# Side-chain replacements in a minibinder against a TetR/AcrR family protein

The target is a TetR/AcrR family transcriptional regulator C-terminal domain-containing protein from Alphaproteobacteria.

Target sequence: MALQKETVVATAMTLLDEVGVEGLTMRALAKALNVQAPTLYWHFPSKQDLLDKIADAIIAPAVAATDTSQDPDAVLSSLARAMRNALLAHRDGAKVYAGTYAVGANVLKLADIALEALLKKQLDEQAATDAMFNLVYFVLGSTIEEQAFRDRWRSDEDYSGGEKQLIAAIGTRFPALRRCAGAIIESDFEKRFKEGVGAFLRGLEGADAVGGSRS

Starting binder, numbered separately: SAEAEARYRGLLALVRRMRAMGKVTDADAERLMAFIRRVHEYGDEEAKREFLRLLRLYIDDNTDWP

Here is the predicted structure of the unmutated complex.
Amino acid sequence: MALQKETVVATAMTLLDEVGVEGLTMRALAKALNVQAPTLYWHFPSKQDLLDKIADAIIAPAVAATDTSQDPDAVLSSLARAMRNALLAHRDGAKVYAGTYAVGANVLKLADIALEALLKKQLDEQAATDAMFNLVYFVLGSTIEEQAFRDRWRSDEDYSGGEKQLIAAIGTRFPALRRCAGAIIESDFEKRFKEGVGAFLRGLEGADAVGGSRS
Amino acid sequence: SAEAEARYRGLLALVRRMRAMGKVTDADAERLMAFIRRVHEYGDEEAKREFLRLLRLYIDDNTDWP
Repeated sequence: MALQKETVVATAMTLLDEVGVEGLTMRALAKALNVQAPTLYWHFPSKQDLLDKIADAIIAPAVAATDTSQDPDAVLSSLARAMRNALLAHRDGAKVYAGTYAVGANVLKLADIALEALLKKQLDEQAATDAMFNLVYFVLGSTIEEQAFRDRWRSDEDYSGGEKQLIAAIGTRFPALRRCAGAIIESDFEKRFKEGVGAFLRGLEGADAVGGSRS
Repeated sequence: SAEAEARYRGLLALVRRMRAMGKVTDADAERLMAFIRRVHEYGDEEAKREFLRLLRLYIDDNTDWP
């Protein structure tokens, strides 16, 4: 039976969830598919070729979840939330997506949705492009950090040791950190994400997209 | 097609990496690349089978991406 590229990607995504991106190896994938390794090299000559396909598959649910009938701010907010949810659905999903060259159909569709919304907000082509990348950078950066945190601290009791270490390291030398220590220790990633998207959208309204040259 | 072109370039890069790492002889690297070209240019299914057969001498189930 001929090996289907879609079957390889689906199996690789399952394996990614089990062992993470570092554990996703040719050996593990060939074993899971019950095929010889050279057959996989035909479809995926490099690990990056495979990761690029995985990234596009990871983000596919975000395309389906984004309601494009809304006003531009609601579209952008929905897109950012849908991307975050899709990346969180897979172990190391944000890290895989961040490392890929994005020419897959789902990645391109999300970019097109974002750009359409930004152009409707009267941003010119350069401003819309910069804003799209900045929104994506925020989603990736926040999601990478959330996934790294959850991998390191699997329970509130585990995190308690990390909290004490942080408080001790802050001491009295860093007064702003000491004042904000309680807020820093709070691990409400969803709330922080929502606040970040809100700040992003307000920043687009507060800056004249083409008039910012005076500032 | 864009996918076929990407596979062609990716497979050539794989063979070049293997040669650079000393994992394949210069002679076999040239043979592997010739098979890749025949598949890309002519759709040569026998060349694909020959490529996989030769590659198996250098890659097994314990080999990871180079």

All structures, and all judgments of whether binding rises, falls or holds, are computed rather than measured.

## The binder's C-terminal loop and neighbouring helices

The first variant changes aspartate 60 to glutamate in the binder's loop, where the aspartate only grazes the target's Ala37. The variant is predicted to keep about the same affinity. Glu60 finds no steady partner, and the binder's Asp61 loses its hydrogen bond to the backbone of the target's Ala37, apparently at little cost. The starting binder remains the best design so far.

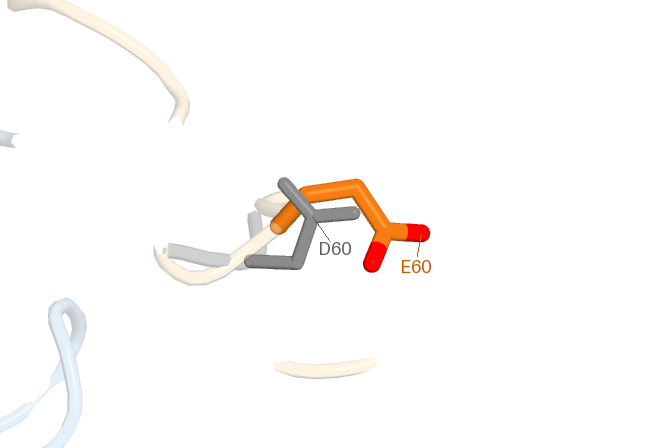
Aspartate 60 to glutamate, with the old side chain gray and the new one orange; target residues, blue in the close-ups, are too distant to appear here. Dashes in these pictures mark polar contacts in a single prediction; a bond that most other predictions lack is treated as absent in the text.

The next variant combines arginine 17 to lysine, lysine 48 to glycine, isoleucine 59 to leucine and aspartate 61 to methionine. On the target, these residues respectively hydrogen-bond to the Pro45 backbone, rest on Trp42, cover Pro38 and Tyr41, and hydrogen-bond to the Ala37 backbone. The expectation is that the combination greatly weakens binding. No reliable complex emerges. Glycine may destabilize the third helix, but no single replacement can be blamed.

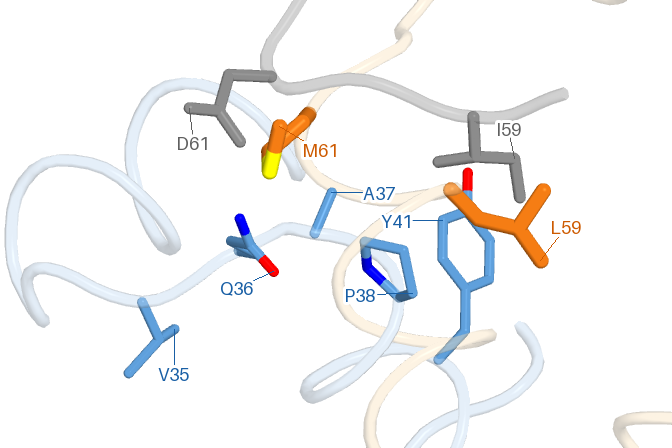
Aspartate 61 to methionine and isoleucine 59 to leucine, overlaid on the earlier pose beside the target's Ala37, Pro38 and Tyr41.

Glycine 10 to leucine, valine 39 to tryptophan, asparagine 62 to glutamate and tryptophan 65 to leucine come together. Gly10 and Asn62 brush the target's Pro45 and Arg27, and Val39 meets its Trp42. Trp65 lies against the target's Thr25, Met26, Tyr41, Ser46, Lys47 and Leu50. The prediction flags a large affinity loss, with no dependable placement of the binder. Removing so broadly engaged a ring is a plausible cause, as is crowding at position 39.

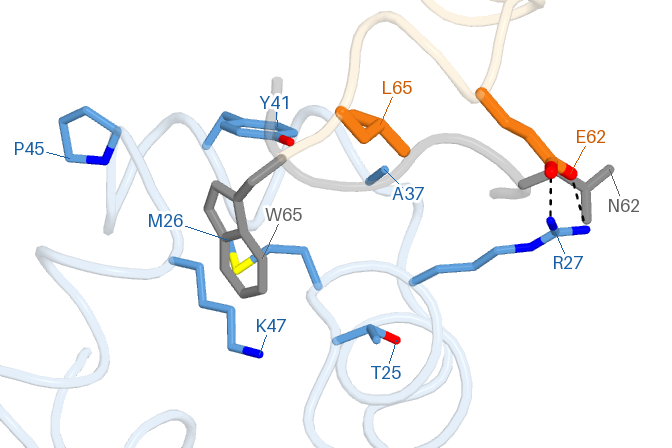
Tryptophan 65 to leucine and asparagine 62 to glutamate, near the target's Thr25, Met26, Arg27, Tyr41 and Lys47.

Aspartate 61 to phenylalanine, on its own, removes the side chain that bonds to the target's Ala37 backbone. This variant is predicted to lose much of its affinity, and its position on the target is uncertain. Since that bond also vanishes in the Glu60 variant, the trouble more likely lies in fitting a large, nonpolar group into the loop.

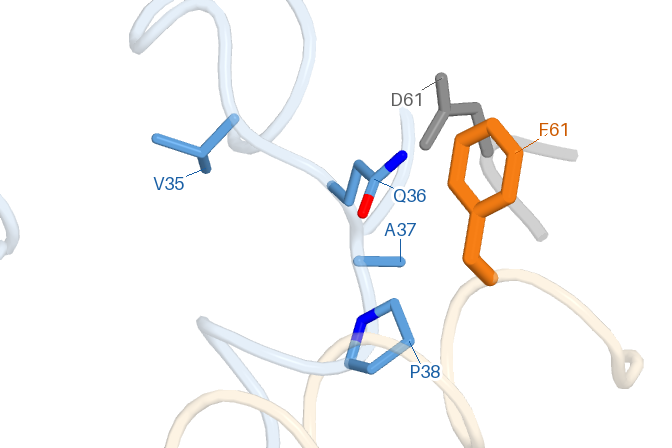
Aspartate 61 to phenylalanine, superimposed on the earlier pose near the target's Val35, Gln36, Ala37 and Pro38.

In the first helix, arginine 17 to serine shortens the residue that reaches the target's Pro45 backbone. The replacement is expected to leave binding essentially unchanged, and it is not retained. Ser17 makes no lasting contact, Asp61 again loses its bond, and the binder's Pro66 leaves the target's Tyr41. These contacts appear dispensable in this setting.

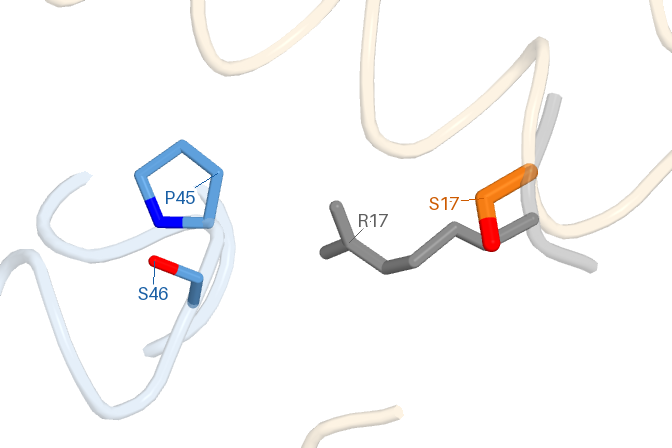
Arginine 17 to serine, beside the target's Pro45 and Ser46.

Another variant joins leucine 14 to phenylalanine, aspartate 61 to tyrosine, asparagine 62 to histidine and aspartate 64 to asparagine. Leu14 packs against the target's Tyr41 and Pro45, Asp61 bonds to its Ala37, Asn62 skims its Arg27, and Asp64 touches its Thr25 while hydrogen-bonding to Met26 and Tyr41. The calculation signals a severe drop in affinity and yields no convincing pose. An aromatic ring at position 61 is again suspect, although the other replacements may contribute.

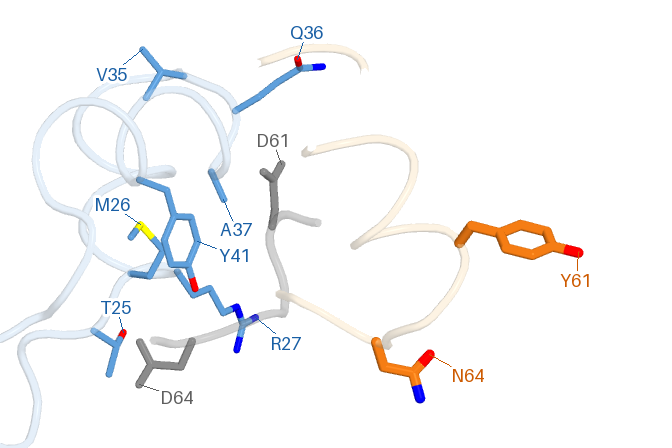
Aspartate 61 to tyrosine and aspartate 64 to asparagine, laid over the earlier pose near the target's Thr25, Met26, Ala37 and Tyr41.

## The helices facing the target's Pro38, Tyr41 and Trp42

Arginine 56 to glutamine alters a third-helix residue that hydrogen-bonds to the target's Gln36 and packs against Gln36 and Pro38. The variant gains predicted affinity and becomes the best design so far. Gln56 keeps only the Pro38 contact, while the binder's Leu55 now reaches the target's Tyr41, and Asp61 and Trp65 each give up a hydrogen bond. A shorter, neutral side chain may let the helix settle better against this nonpolar surface.

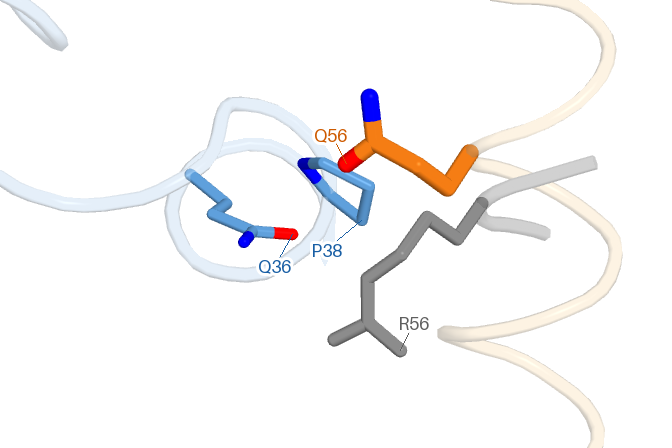
Arginine 56 to glutamine, with the target's Gln36 and Pro38.

With Gln56 in place, leucine 14 to tyrosine enlarges the residue lying on the target's Tyr41 and Pro45. The model suggests that this weakens binding sharply. Tyr14 retains both partners, but the binder's Arg17 and Pro66 lose their contacts. Because the Ser17 variant tolerates the same losses, the contacts do not explain the result; side-chain shape may matter.

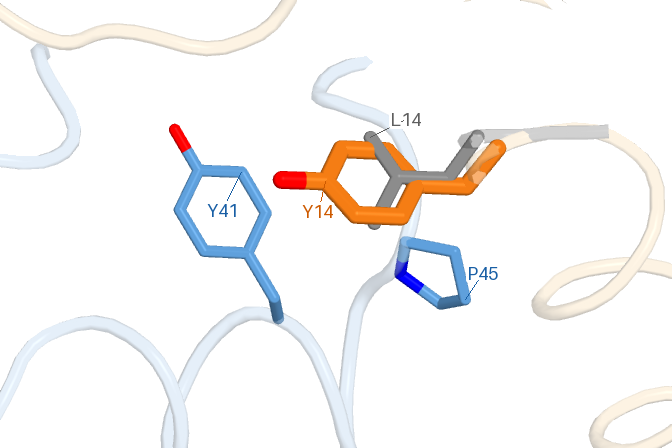
Leucine 14 to tyrosine, against the target's Tyr41 and Pro45.

The following variant introduces alanine 4 to arginine, glutamate 45 to alanine, leucine 52 to methionine and isoleucine 59 to valine. The binder's Ala4 and Glu45 have no steady target partners, Leu52 touches the target's Pro38, and Ile59 meets its Ala37, Pro38 and Tyr41. The prediction points to an affinity gain, and all four replacements enter the best design so far. Met52 spans the target's Pro38, Thr39 and Trp42. Val59 lets go of that chain's Tyr41, which the binder's Thr63 now touches, while Arg4 and Ala45 remain unengaged. Methionine's flexible reach is an attractive explanation, but no variant isolates it.

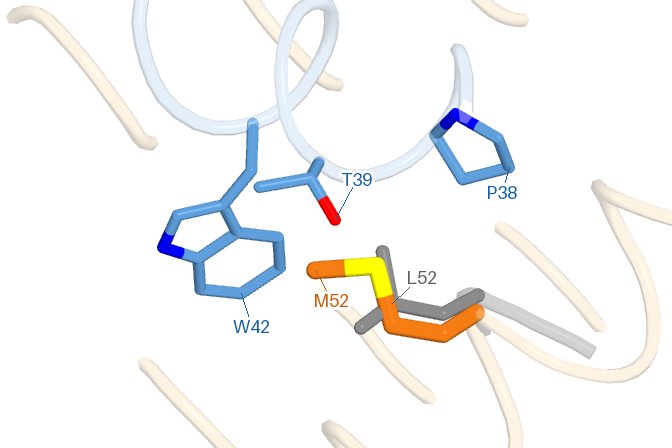
Leucine 52 to methionine, with the target's Pro38, Thr39 and Trp42.

Leucine 11 to phenylalanine affects a first-helix residue resting on the target's Trp42 and Pro45. The variant is predicted to lose affinity heavily. It cannot be placed with confidence, perhaps because a rigid ring does not fit where several binder side chains already converge on Trp42.

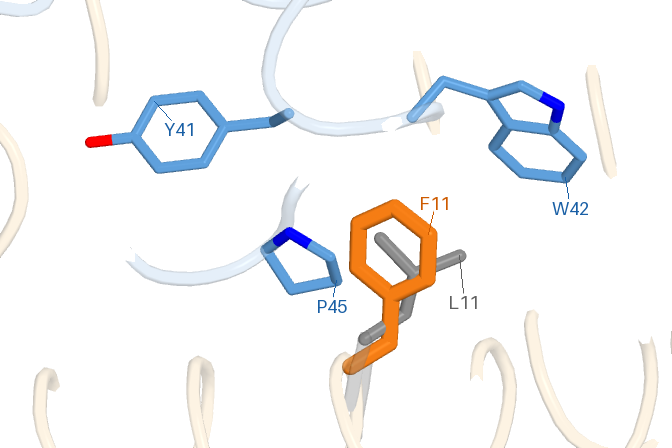
Leucine 11 to phenylalanine, near the target's Tyr41, Trp42 and Pro45.

## The binder's tail and first helix

Tryptophan 65 to glutamine replaces the ring that lies among the target's Thr25, Met26, Tyr41, Ser46, Lys47 and Leu50, at a position that also bonds to its Phe44 backbone. Binding is expected to become far weaker. Gln65 forms a hydrogen bond to the target's Met26 backbone but abandons Phe44, Ser46 and Leu50, and the binder's Leu55 and Thr63 leave the target's Tyr41. As with leucine earlier, a smaller side chain probably cannot fill the space that tryptophan occupies.

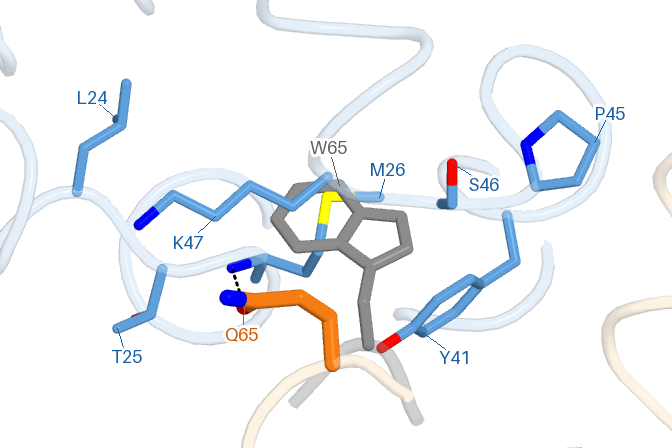
Tryptophan 65 to glutamine, among the target's Thr25, Met26, Tyr41, Ser46 and Lys47.

Arginine 7 to leucine changes a first-helix side chain lying on the target's Trp42. The calculation flags a loss of affinity. Leu7 contacts the target's Pro45 instead, and the binder's Val59 and Pro66 slip off the target's Pro38 and Tyr41, respectively. Arginine's length and positive charge, both suited to an aromatic face, may be what leucine lacks.

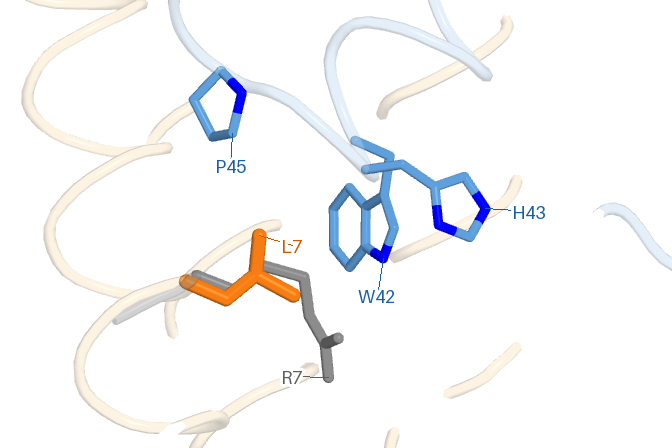
Arginine 7 to leucine, beside the target's Trp42, His43 and Pro45.

Leucine 14 to isoleucine moves the branch point of a side chain that, in the best design so far, touches only the target's Tyr41. The variant has a much lower predicted affinity. Ile14 contacts both Tyr41 and Pro45 of the target, while the binder's Arg17 and Pro66 disengage, as they do with Tyr14. Again the contacts offer little explanation, but sensitivity to an isomer suggests that shape matters more than size alone.

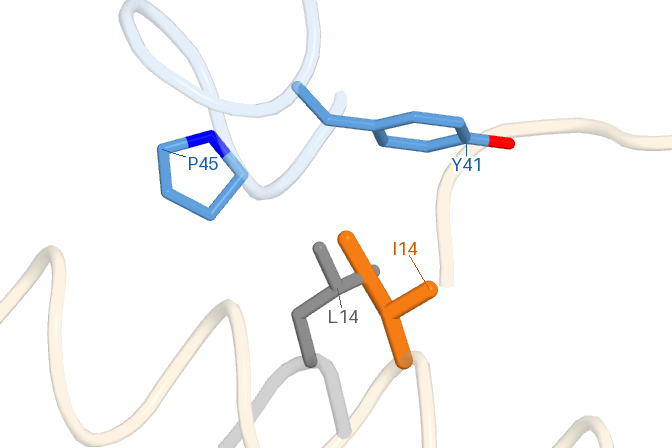
Leucine 14 to isoleucine, with the target's Tyr41 and Pro45.

Arginine 7 to glutamate, arginine 17 to valine, phenylalanine 51 to leucine and proline 66 to alanine are made together. Arg7 and Phe51 both lie on the target's Trp42, Arg17 bonds to its Pro45 backbone, and Pro66 touches its Tyr41. The set is expected to weaken binding drastically, and no trustworthy arrangement is found. Disturbing Trp42's partners could account for this, though the individual effects are unresolved.

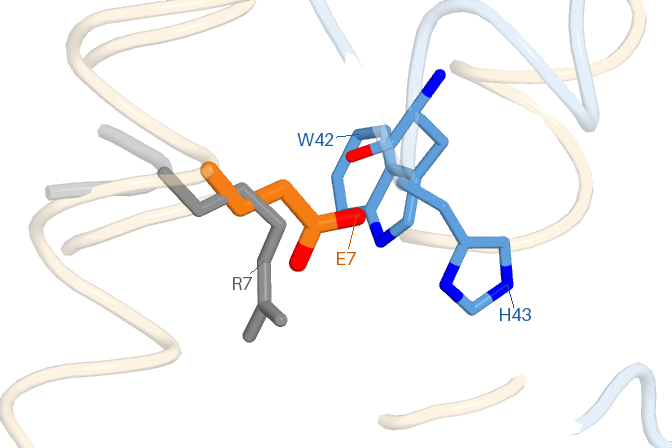
Arginine 7 to glutamate, placed on the earlier pose near the target's Trp42 and His43.

Proline 66 to valine changes the binder's terminal residue, which rests on the target's Tyr41. The prediction indicates an affinity gain, and the replacement is kept. Val66 preserves that packing and adds a hydrogen bond to Tyr41 through its own backbone, while the binder's Asp64 loses one. The binder's Val59 returns to Tyr41 as Thr63 leaves, and Trp65 trades its bond to the target's Phe44 for packing. Unlike proline, valine has a backbone NH and greater freedom, which may let the tail seat better.

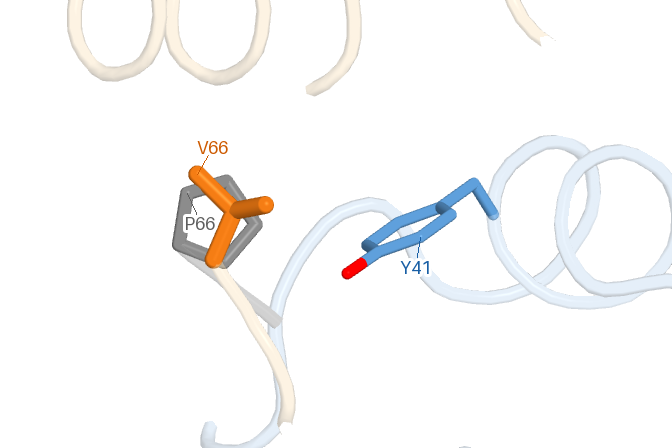
Proline 66 to valine, against the target's Tyr41.

## What the target wants from a binder

The best design overall carries Arg4, Ala45, Met52, Gln56, Val59 and Val66. Its modelled interface is confident, and its predicted binding is far better than that of the starting binder.

Final sequence: SAEREARYRGLLALVRRMRAMGKVTDADAERLMAFIRRVHEYGDAEAKREFMRLLQLYVDDNTDWV

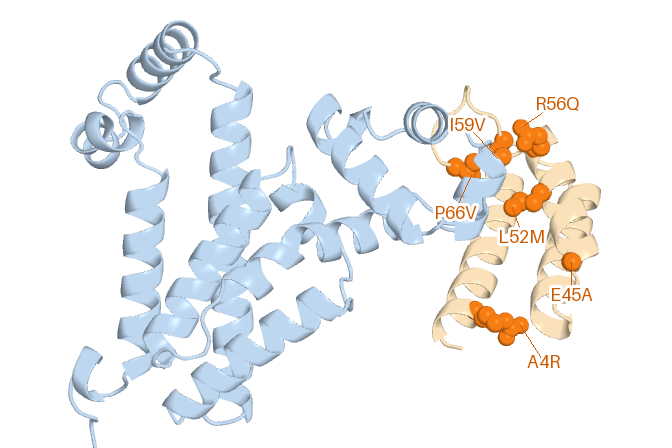
The final complex, with the target pale blue, the binder pale orange and the side chains that differ from the start as orange spheres.

The predictions favor close, largely nonpolar packing over the target's Pro38, Tyr41, Trp42 and Pro45, together with a binder tryptophan at position 65 reaching toward the target's Met26, Lys47 and Leu50. In the binder's first helix, they favor arginine at 7 and leucine at 11 and 14. Val39, Lys48 and Phe51 complete the enclosure of the target's Trp42, although none is tested alone. Around the target's Pro38 they favor neutral glutamine at 56, with methionine at 52 and valine at 59 supported only as part of a group. Valine is preferred to proline at 66, against the target's Tyr41.

The binder's positions 17 and 60 tolerate serine and glutamate, respectively, and several hydrogen bonds appear expendable. The predictions argue against aromatic rings at 11, 14 or 61, isoleucine at 14, leucine at 7, and any shrinking of Trp65.